Scientist: A phenylalanine sits midway along a helix at this site, between an isoleucine and a lysine on neighbouring turns. The target is a response regulator receiver domain-containing protein from Flavobacteriaceae, and the binder is a helical minibinder of 63 residues.

Target sequence: MLKSICIVDDSSIFLFTAEKMISFLNLAEEVITFKNGEEALTYFKNLKNNEQQFPDLTLLDINMPKMNGWEFLEALKELSIKALNIYIVSSSVDPTDIEKSNMYDVLNGYLYKPLSPEILREVIENCN

Starting binder: SLEEVKKKFRKIEGKLSKEQREKIEKFLDEIPEFLEENEDEGFDEEELDQLFQSANWLIEDLV

This is the structural model for those sequences.
């Protein structure tokens, strides 16, 4: 069981189903959600500035308003925030998105929506 | 659809514990409330399919 999972996704359906799945499977003590990269970035900046623990796992969407997933990753990199377990979660099967994800060392992988219980358990088991 | 998810649940509910059945029933009751509360977002067919697929997976995982 992780202490915290952060989900950054503008889809209310994804947030709803992910939160329910995490709760049903007892996978984390806390789930923290944001509907865009900008709000999530503010949260991560505050954690860094206050020397607080980052989320144990972050599930990151690509297509979001205000700040998309790629822009969020660039911001973390520029701020030298070395968090952690971050997975992209996307409906896109476009190979160019997969190739672009390989350019970010901070990313642990690329997952497809919707997330199955088996995949979510596997991701969480890979978090230390 | 929600009706298809409910049909699946009814088919296998006898294999579930009381606690598991109550969790699923509460979740299924929450779906229409969630959809109404968020109707302004304008969910497309793909998003709704993801919702119901996720619900099916949770039911299947308990068996």
């Amino acid at each position: 069981m992780l202490k915290s999972i952060c989900i950054v996704d503008d889809s209310s359906i994804f947030l709803f189903t992910a939160e329910k799945m995490i709760s049903f499977l007892n996978l984390a003590e806390e789930v923290i959600t944001f509907k865009n990269g900008e709000e999530a970035l503010t949260y991560f900046k505050n954690l860094k500035n206050n020397e607080q623990q980052f989320p144990d796992l972050t599930l990151l969407d690509i297509n979001m308003p205000k700040m998309n997933g790629w822009e969020f990753l660039e911001a973390l990199k520029e701020l030298s925030i070395k968090a952690l377990n971050i997975y992209i979660v996307s409906s896109s099967v476009d190979p160019t998105d997969i190739e672009k994800s390989n350019m970010y060392d901070v990313l642990n992988g690329y997952l497809y929506k919707p997330l199955s219980p088996e995949i979510l358990r596997e991701v969480i088991e890979n978090c230390n | 659809s929600l009706e298809e998810v409910k049909k699946k649940f009814r088919k296998i509910e006898g294999k579930l514990s009381k606690e598991q059945r109550e969790k699923i029933e509460k979740f299924l009751d929450e779906i229409p409330e969630f959809l109404e509360e968020n109707e302004d977002e304008g969910f497309d067919e793909e998003e709704l399919d993801q919702l119901f697929q996720s619900a099916n997976w949770l039911i299947e995982d308990l068996v």

Colleague: That is the target's Phe16. With Ile13, Met21 and Phe24, it forms a greasy strip covered by the binder's second and third helices. The third also meets the target's stretch from Pro114 to Pro117. Every structure and binding effect we discuss is computed, with nothing measured.

Scientist: In the binder, Phe27 rests on target Phe16, Lys20 and Phe24, Glu47 grazes Ser11 and Ile13, and Leu58 covers Met21 and Phe24. With Phe27Trp/Glu47Leu/Leu58Phe, does the binder become less sticky?

Colleague: Yes, it is predicted to be far less sticky. Trp27 loses target Phe16, Phe58 trades Met21 for Leu25, and Leu47 stays marginal. The larger rings may fit the strip poorly, though the replacements cannot be judged separately.

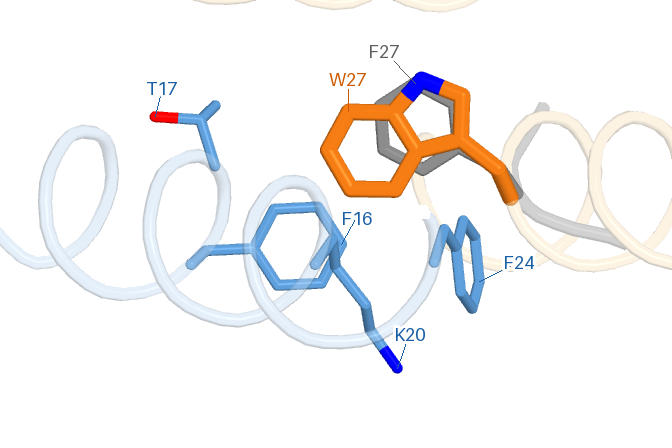
Phe27Trp near target Phe16, Lys20 and Phe24, with the old side chain gray, the new one orange and target residues blue. The close-ups each come from a single predicted structure, whose polar contacts are dashed; a bond that most other predictions lack is treated as absent in the text.

Scientist: Binder Glu30, Glu41 and Asp61 form salt bridges with target Lys20, Lys35 and Arg121, respectively, and Glu41 also hydrogen-bonds to Ser12. Suppose Glu30Gln/Glu41Pro/Asp61His were introduced. What would happen to binding?

Colleague: It would probably weaken. Gln30 hydrogen-bonds to target Lys20, and His61 to Glu118 and Arg121, while Pro41 has no lasting contact. Those bonds seem not to repay three lost salt bridges, and proline may disturb the helix.

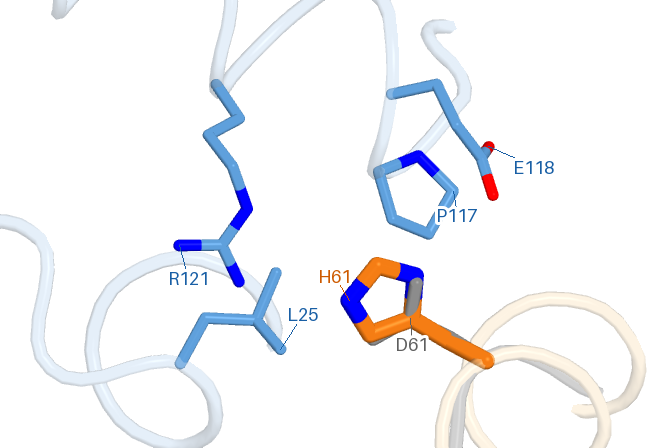
Asp61His near target Leu25, Pro117, Glu118 and Arg121.

Scientist: Glu41Asp/Glu47Phe shortens the acid that reaches target Ser12 and Lys35, and puts a ring beside Ile13. Does that improve or worsen binding?

Colleague: It worsens predicted binding greatly. Phe47 settles against target Ile13, but Asp41 loses the hydrogen bonds and salt bridge, and binder Gln50 leaves Pro114. Position 41 apparently needs reach as well as charge.

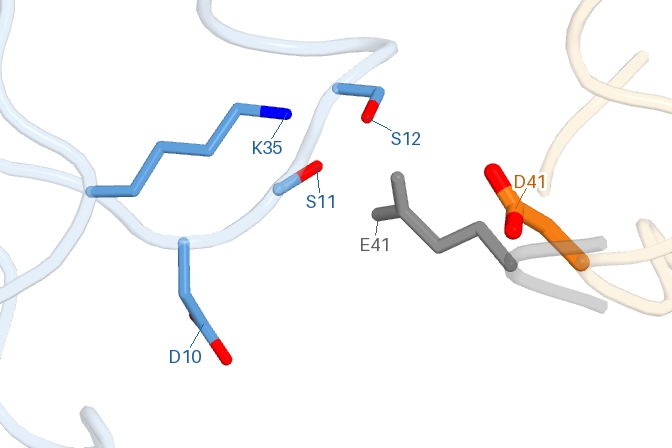
Glu41Asp near target Ser12 and Lys35.

Scientist: Binder Lys23 leans on target Phe24, Glu30 pairs with Lys20, and Asp61 sits near both Arg121 and Glu118. True or false: Lys23Ala/Glu30Asn/Asp61Lys binds less well than the incumbent, our best design so far.

Colleague: True, as modelled. Ala23 keeps its contact, but Asn30 loses its bridge. Lys61 pairs with target Glu118 while lying close to positive Arg121, so reversing the charge probably just exchanges one repulsion for another.

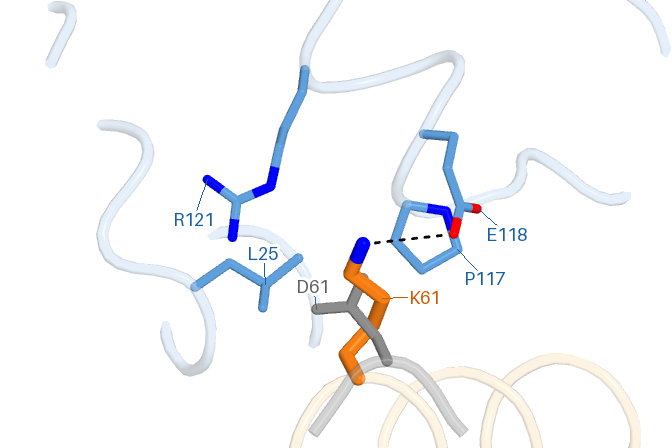
Asp61Lys near target Glu118 and Arg121.

Scientist: Glu41Ala/Asp61Tyr replaces the acids paired with target Lys35 and Arg121. Would you classify binding as increased, decreased or unchanged?

Colleague: Decreased, by prediction. Tyr61 spreads over target Leu25, Pro117, Glu118 and Arg121, hydrogen-bonding to the last, while Ala41 holds nothing. The extra packing seems insufficient to replace the charge pairs at both ends of the site.

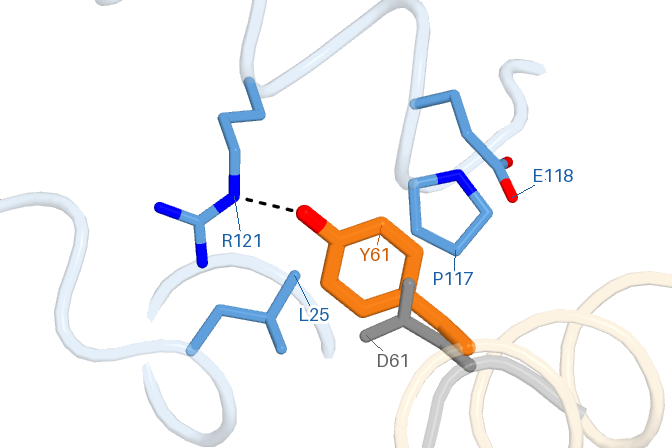
Asp61Tyr near target Leu25, Pro117, Glu118 and Arg121.

Scientist: Glu30Asp/Asn38Arg/Asp61Phe changes the partners of target Lys20 and Arg121, plus an asparagine that brushes Ser12. Is this variant less sticky?

Colleague: Yes, less sticky in the calculation. Asp30 keeps the bridge to target Lys20, and Arg38 still only brushes Ser12. Phe61 packs broadly but cannot pair with Arg121's charge, a plausible cost. Binder Gln50 also loses target Pro114.

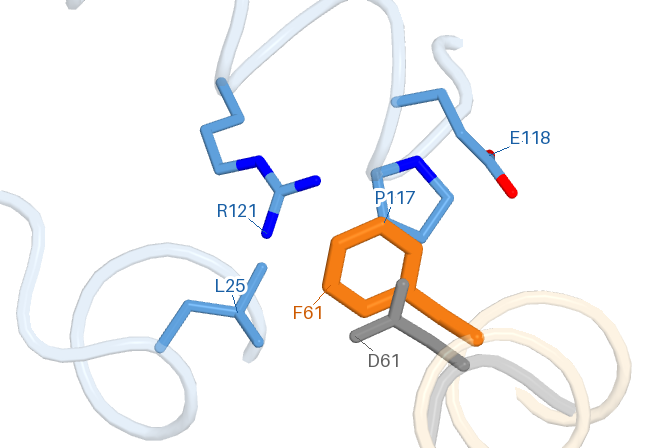
Asp61Phe near target Leu25, Pro117 and Arg121.

Scientist: On the binder's third helix, Glu46 skims target Ser91 and Ser54 sits against Thr17. Suppose Glu46Asp/Ser54His were introduced. How would binding respond?

Colleague: It is expected to weaken. Asp46 has no stable contact. His54 adds target Met21 and Pro114, but binder Asp61 comes off Pro117. A bulky residue at 54 may prop the helix away.

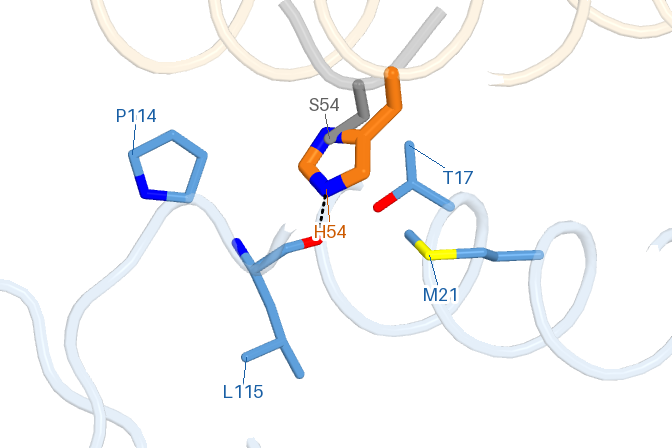
Ser54His near target Thr17, Met21 and Pro114.

Scientist: Binder Phe34 and loop residue Phe43 both cover target Ser12 and Ile13, with Phe34 also on Phe16, while Ser54 meets Thr17. Can you tell me whether Phe34Gln/Phe43Leu/Ser54Ile improves or worsens binding?

Colleague: It worsens computed binding by a wide margin. Gln34 retains only target Phe16 and Leu43 only Ile13, although Ile54 adds Pro114. Binder Glu41 loses its salt bridge and a hydrogen bond, and Asp61 leaves target Pro117. The two rings may help hold Glu41 in place.

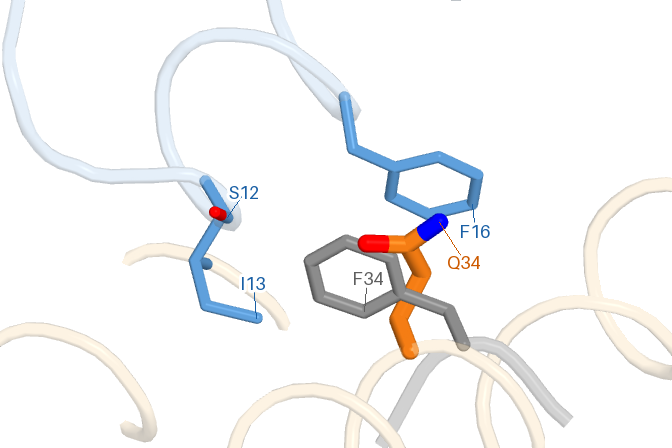
Phe34Gln near target Ser12, Ile13 and Phe16.

Scientist: Binder Ile24 touches target Phe24, while Glu30 and Glu41 pair with Lys20 and Lys35. True or false: Ile24Val/Glu30Tyr/Glu41Ile no longer binds as well as the incumbent.

Colleague: True, it is predicted to bind less well. Tyr30 lies on target Phe16 and Lys20, but Val24 and Ile41 hardly reach the surface, and binder Phe27 loses Phe16. Both salt bridges disappear, which likely contributes.

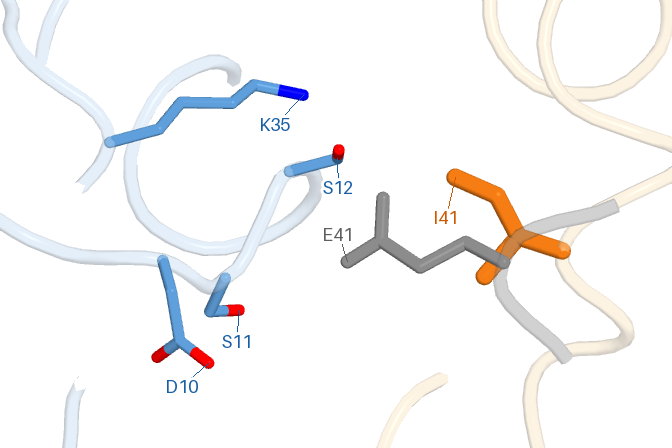
Glu41Ile near target Ser12 and Lys35.

Scientist: Binder Gln53 rests on target Pro114, and Ser54 on Thr17. Classify binding with Gln53His/Ser54Ile as increased, decreased or unchanged.

Colleague: Decreased, in the model. His53 scarcely meets target Pro114. Ile54 gains Met21, but binder Leu51 and Asp61 lose Ile13 and Pro117, respectively. All three variants enlarging position 54 lose that Pro117 contact, suggesting there is little spare room.

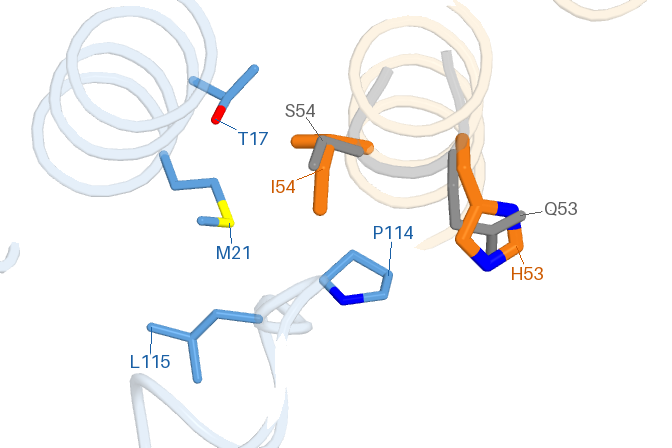
Gln53His/Ser54Ile near target Thr17, Met21 and Pro114.

Scientist: Phe34Glu/Asn38Ser replaces the ring over target Ser12, Ile13 and Phe16, and the asparagine at Ser12's edge. Does the binder become less sticky?

Colleague: Yes, that is the prediction. Glu34 keeps only target Phe16, and Ser38 stays peripheral. Binder Leu35 picks up target Ile13, but Phe43 loses Ser12 and Ser54 loses Thr17. A carboxylate is probably a poor cover for this oily patch.

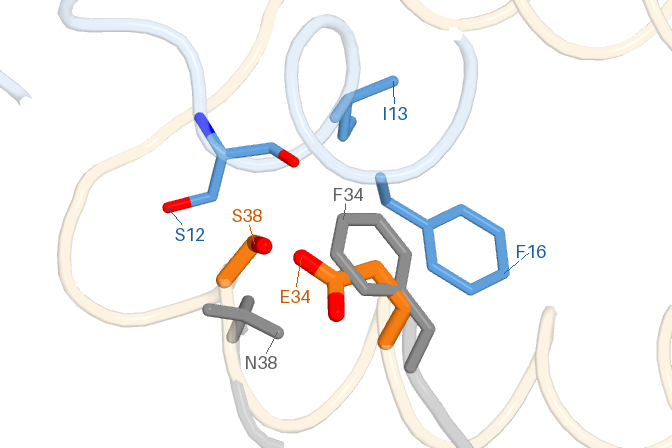
Phe34Glu/Asn38Ser near target Ser12, Ile13 and Phe16.

Scientist: Suppose Phe34Ile/Glu47Ile/Leu58Met were introduced, changing that same ring, the acid grazing target Ile13, and the leucine on Met21 and Phe24. What would happen?

Colleague: Probably little change in predicted binding, so the starting design remains the incumbent. Ile34 keeps target Ile13 and Phe16, Ile47 meets Ile13, and Met58 keeps both partners while adding Lys20. Preserving nonpolar cover may explain the tolerance.

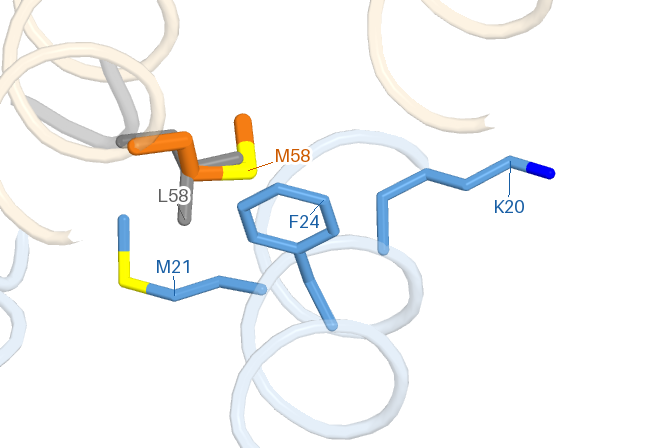
Leu58Met near target Lys20, Met21 and Phe24.

Scientist: Binder Glu47 skirts target Ser11 and Ile13, Leu51 touches Ile13 and Phe16, and Trp57 lies along Pro114 through Pro117. Does Glu47His/Leu51Phe/Trp57Phe improve or worsen binding?

Colleague: It worsens modelled binding. His47 stays marginal, Phe51 adds target Thr17, and Phe57 keeps only Ser116. Binder Ser54 leaves Thr17 to hydrogen-bond with the backbone of target Leu115, so the third helix may be sitting differently.

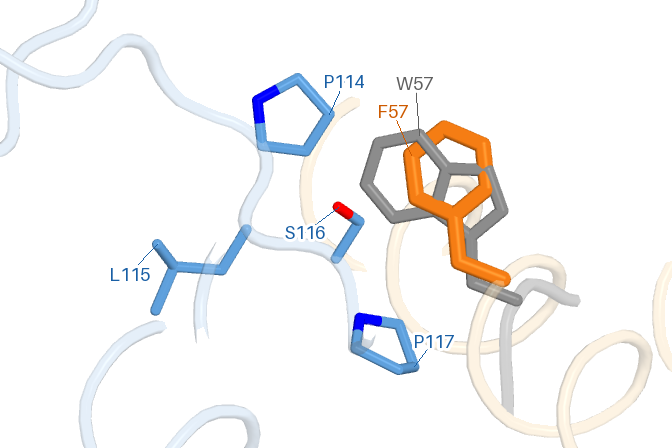
Trp57Phe near target Pro114, Leu115, Ser116 and Pro117.

Scientist: Binder Phe43 covers target Ser12 and Ile13, and Asp61 meets Pro117 and Arg121. True or false: Phe43Met/Asp61Glu falls short of the incumbent.

Colleague: True, its computed binding is weaker. Glu61 keeps the salt bridge and adds target Leu25, but Met43 loses Ser12 and binder Leu51 loses Ile13. Looser packing around that end of the strip could be responsible.

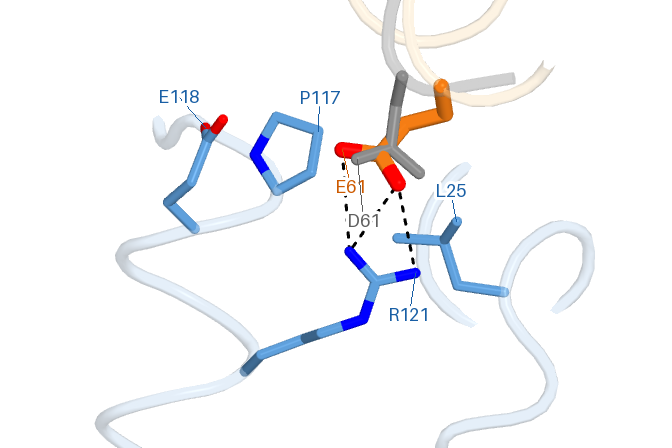
Asp61Glu near target Leu25, Pro117 and Arg121.

Scientist: Glu41Ala/Leu58Ser trims the side chain holding target Ser12 and Lys35, and the one covering Met21 and Phe24. Is binding increased, decreased or unchanged?

Colleague: Decreased, the prediction says. Ala41 disengages and Ser58 keeps only target Phe24. Despite some gains elsewhere, binder Phe27, Phe43 and Ser54 each lose a contact. The variant probably suffers from giving up both a polar anchor and hydrophobic cover.

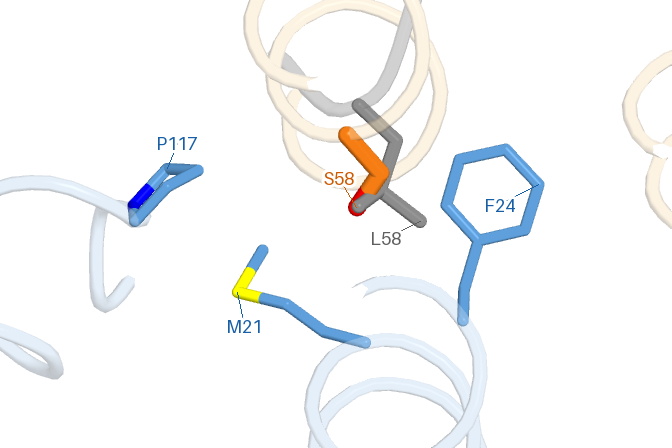
Leu58Ser near target Met21 and Phe24.

Scientist: Binder Leu51 meets target Ile13 and Phe16, Trp57 spans Pro114 through Pro117, and Asp61 pairs with Arg121. Is Leu51Phe/Trp57Tyr/Asp61Trp less sticky?

Colleague: Yes, less sticky as computed. Tyr57 holds only target Pro114 and Ser116, and Trp61 packs without a salt bridge. Again Phe51 reaches Thr17 while binder Ser54 leaves it, hinting that a ring at 51 crowds its neighbours.

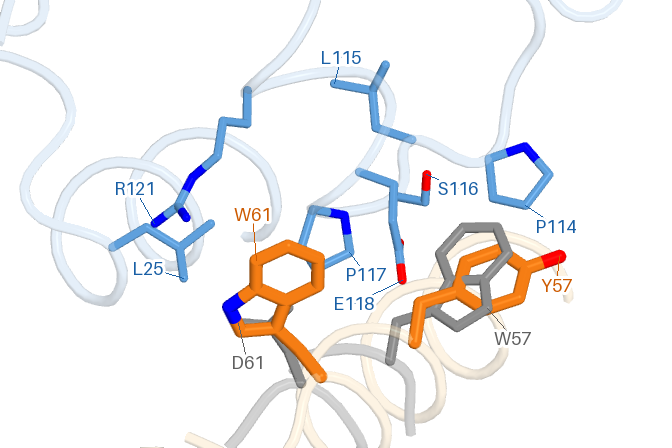
Trp57Tyr/Asp61Trp near target Pro114, Ser116, Pro117 and Arg121.

Scientist: Suppose Glu46Gln/Trp57Tyr were introduced, replacing the acid that skims target Ser91 and the ring along Pro114 through Pro117. What would binding do?

Colleague: It is predicted to improve, and this variant becomes the incumbent. Tyr57, with Leu51 intact, keeps all four target partners. Gln46 still only skims Ser91, and binder Gln50 loses Pro114. The contacts don't explain the gain, and neither replacement can take sole credit.

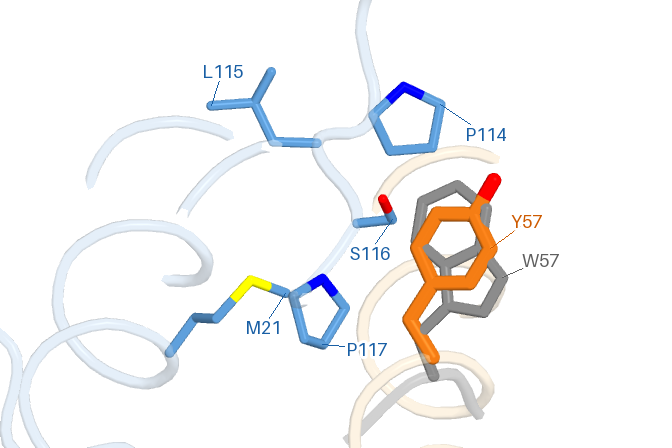
Trp57Tyr near target Pro114, Leu115, Ser116 and Pro117.

Scientist: In that incumbent, Glu41 holds target Ser12 and Lys35, Gln50 hydrogen-bonds to Ser91 and touches Lys113, and Tyr57 covers the same four residues. Does Glu41Ala/Gln50Glu/Tyr57Ser improve or worsen binding?

Colleague: It worsens expected binding. Ala41 lets go, Glu50 gains packing but loses its bond to target Ser91, and Ser57 makes only glancing contacts. Serine is probably too small to cover the stretch between the prolines.

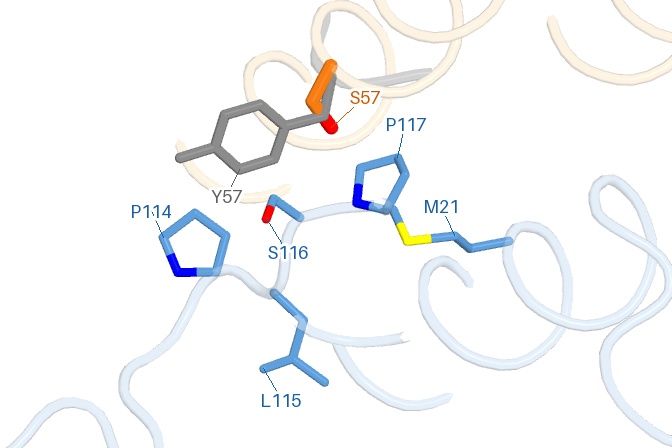
Tyr57Ser near target Met21 and Pro114 through Pro117.

Scientist: The incumbent's Glu4, on the first helix, has no stable target contact. Phe27 rests on target Phe16 and Lys20, and Tyr57 on Pro114 through Pro117. True or false: Glu4Ser/Phe27Leu/Tyr57Phe binds less well.

Colleague: False, it is predicted to bind better, and all three replacements carry forward. Ser4 remains uninvolved, and Phe57 keeps all four partners, so the hydroxyl seems dispensable. Leu27 keeps target Phe16, binder Ile31 joins it there, and Gln50 regains Pro114. The smaller leucine may let the second helix settle closer, though its effect is not isolated.

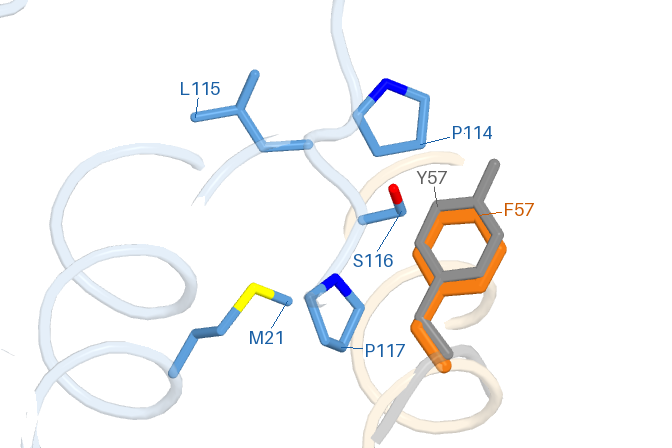
Tyr57Phe near target Pro114, Leu115, Ser116 and Pro117.

Scientist: Which design comes out best overall?

Colleague: That one, which differs from the start by Glu4Ser/Phe27Leu/Glu46Gln/Trp57Phe. It is predicted to bind better than the starting design, and its interface is modelled with confidence.

Final binder: SLESVKKKFRKIEGKLSKEQREKIEKLLDEIPEFLEENEDEGFDEQELDQLFQSANFLIEDLV

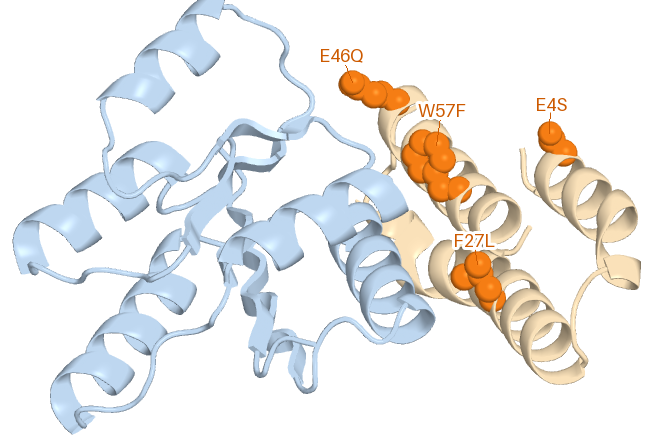
The final complex, with the target pale blue, the binder pale orange and side chains differing from the start as orange spheres.

Scientist: So what does this target want from a binder?

Colleague: The predictions favor close-fitting nonpolar cover over the target's Ile13, Phe16, Met21 and Phe24. The binder supplies it through Ile24, Leu27, Ile31, Phe34, Phe43, Leu51, Leu58 and Leu62, with isoleucine at 34 and methionine at 58 tolerated in one combination. They also favor an aromatic ring at binder position 57, lying along target Pro114 through Pro117. Phenylalanine is enough there when 51 is leucine and 54 remains a small serine.

Around that core, they favor binder Glu41 reaching target Ser12 and Lys35, Glu30 paired with Lys20, Asp61 with Arg121, and Gln50 hydrogen-bonded to Ser91.

Since every variant combines replacements, the warnings are inferences. The predictions discourage shortening or neutralizing binder Glu41, trading the salt bridges for more packing, putting polar residues at 34 or 58, removing the ring at 57, and adding bulk at 27, 51, 54 or 58. A larger side chain often gains contacts of its own here while its neighbours lose theirs.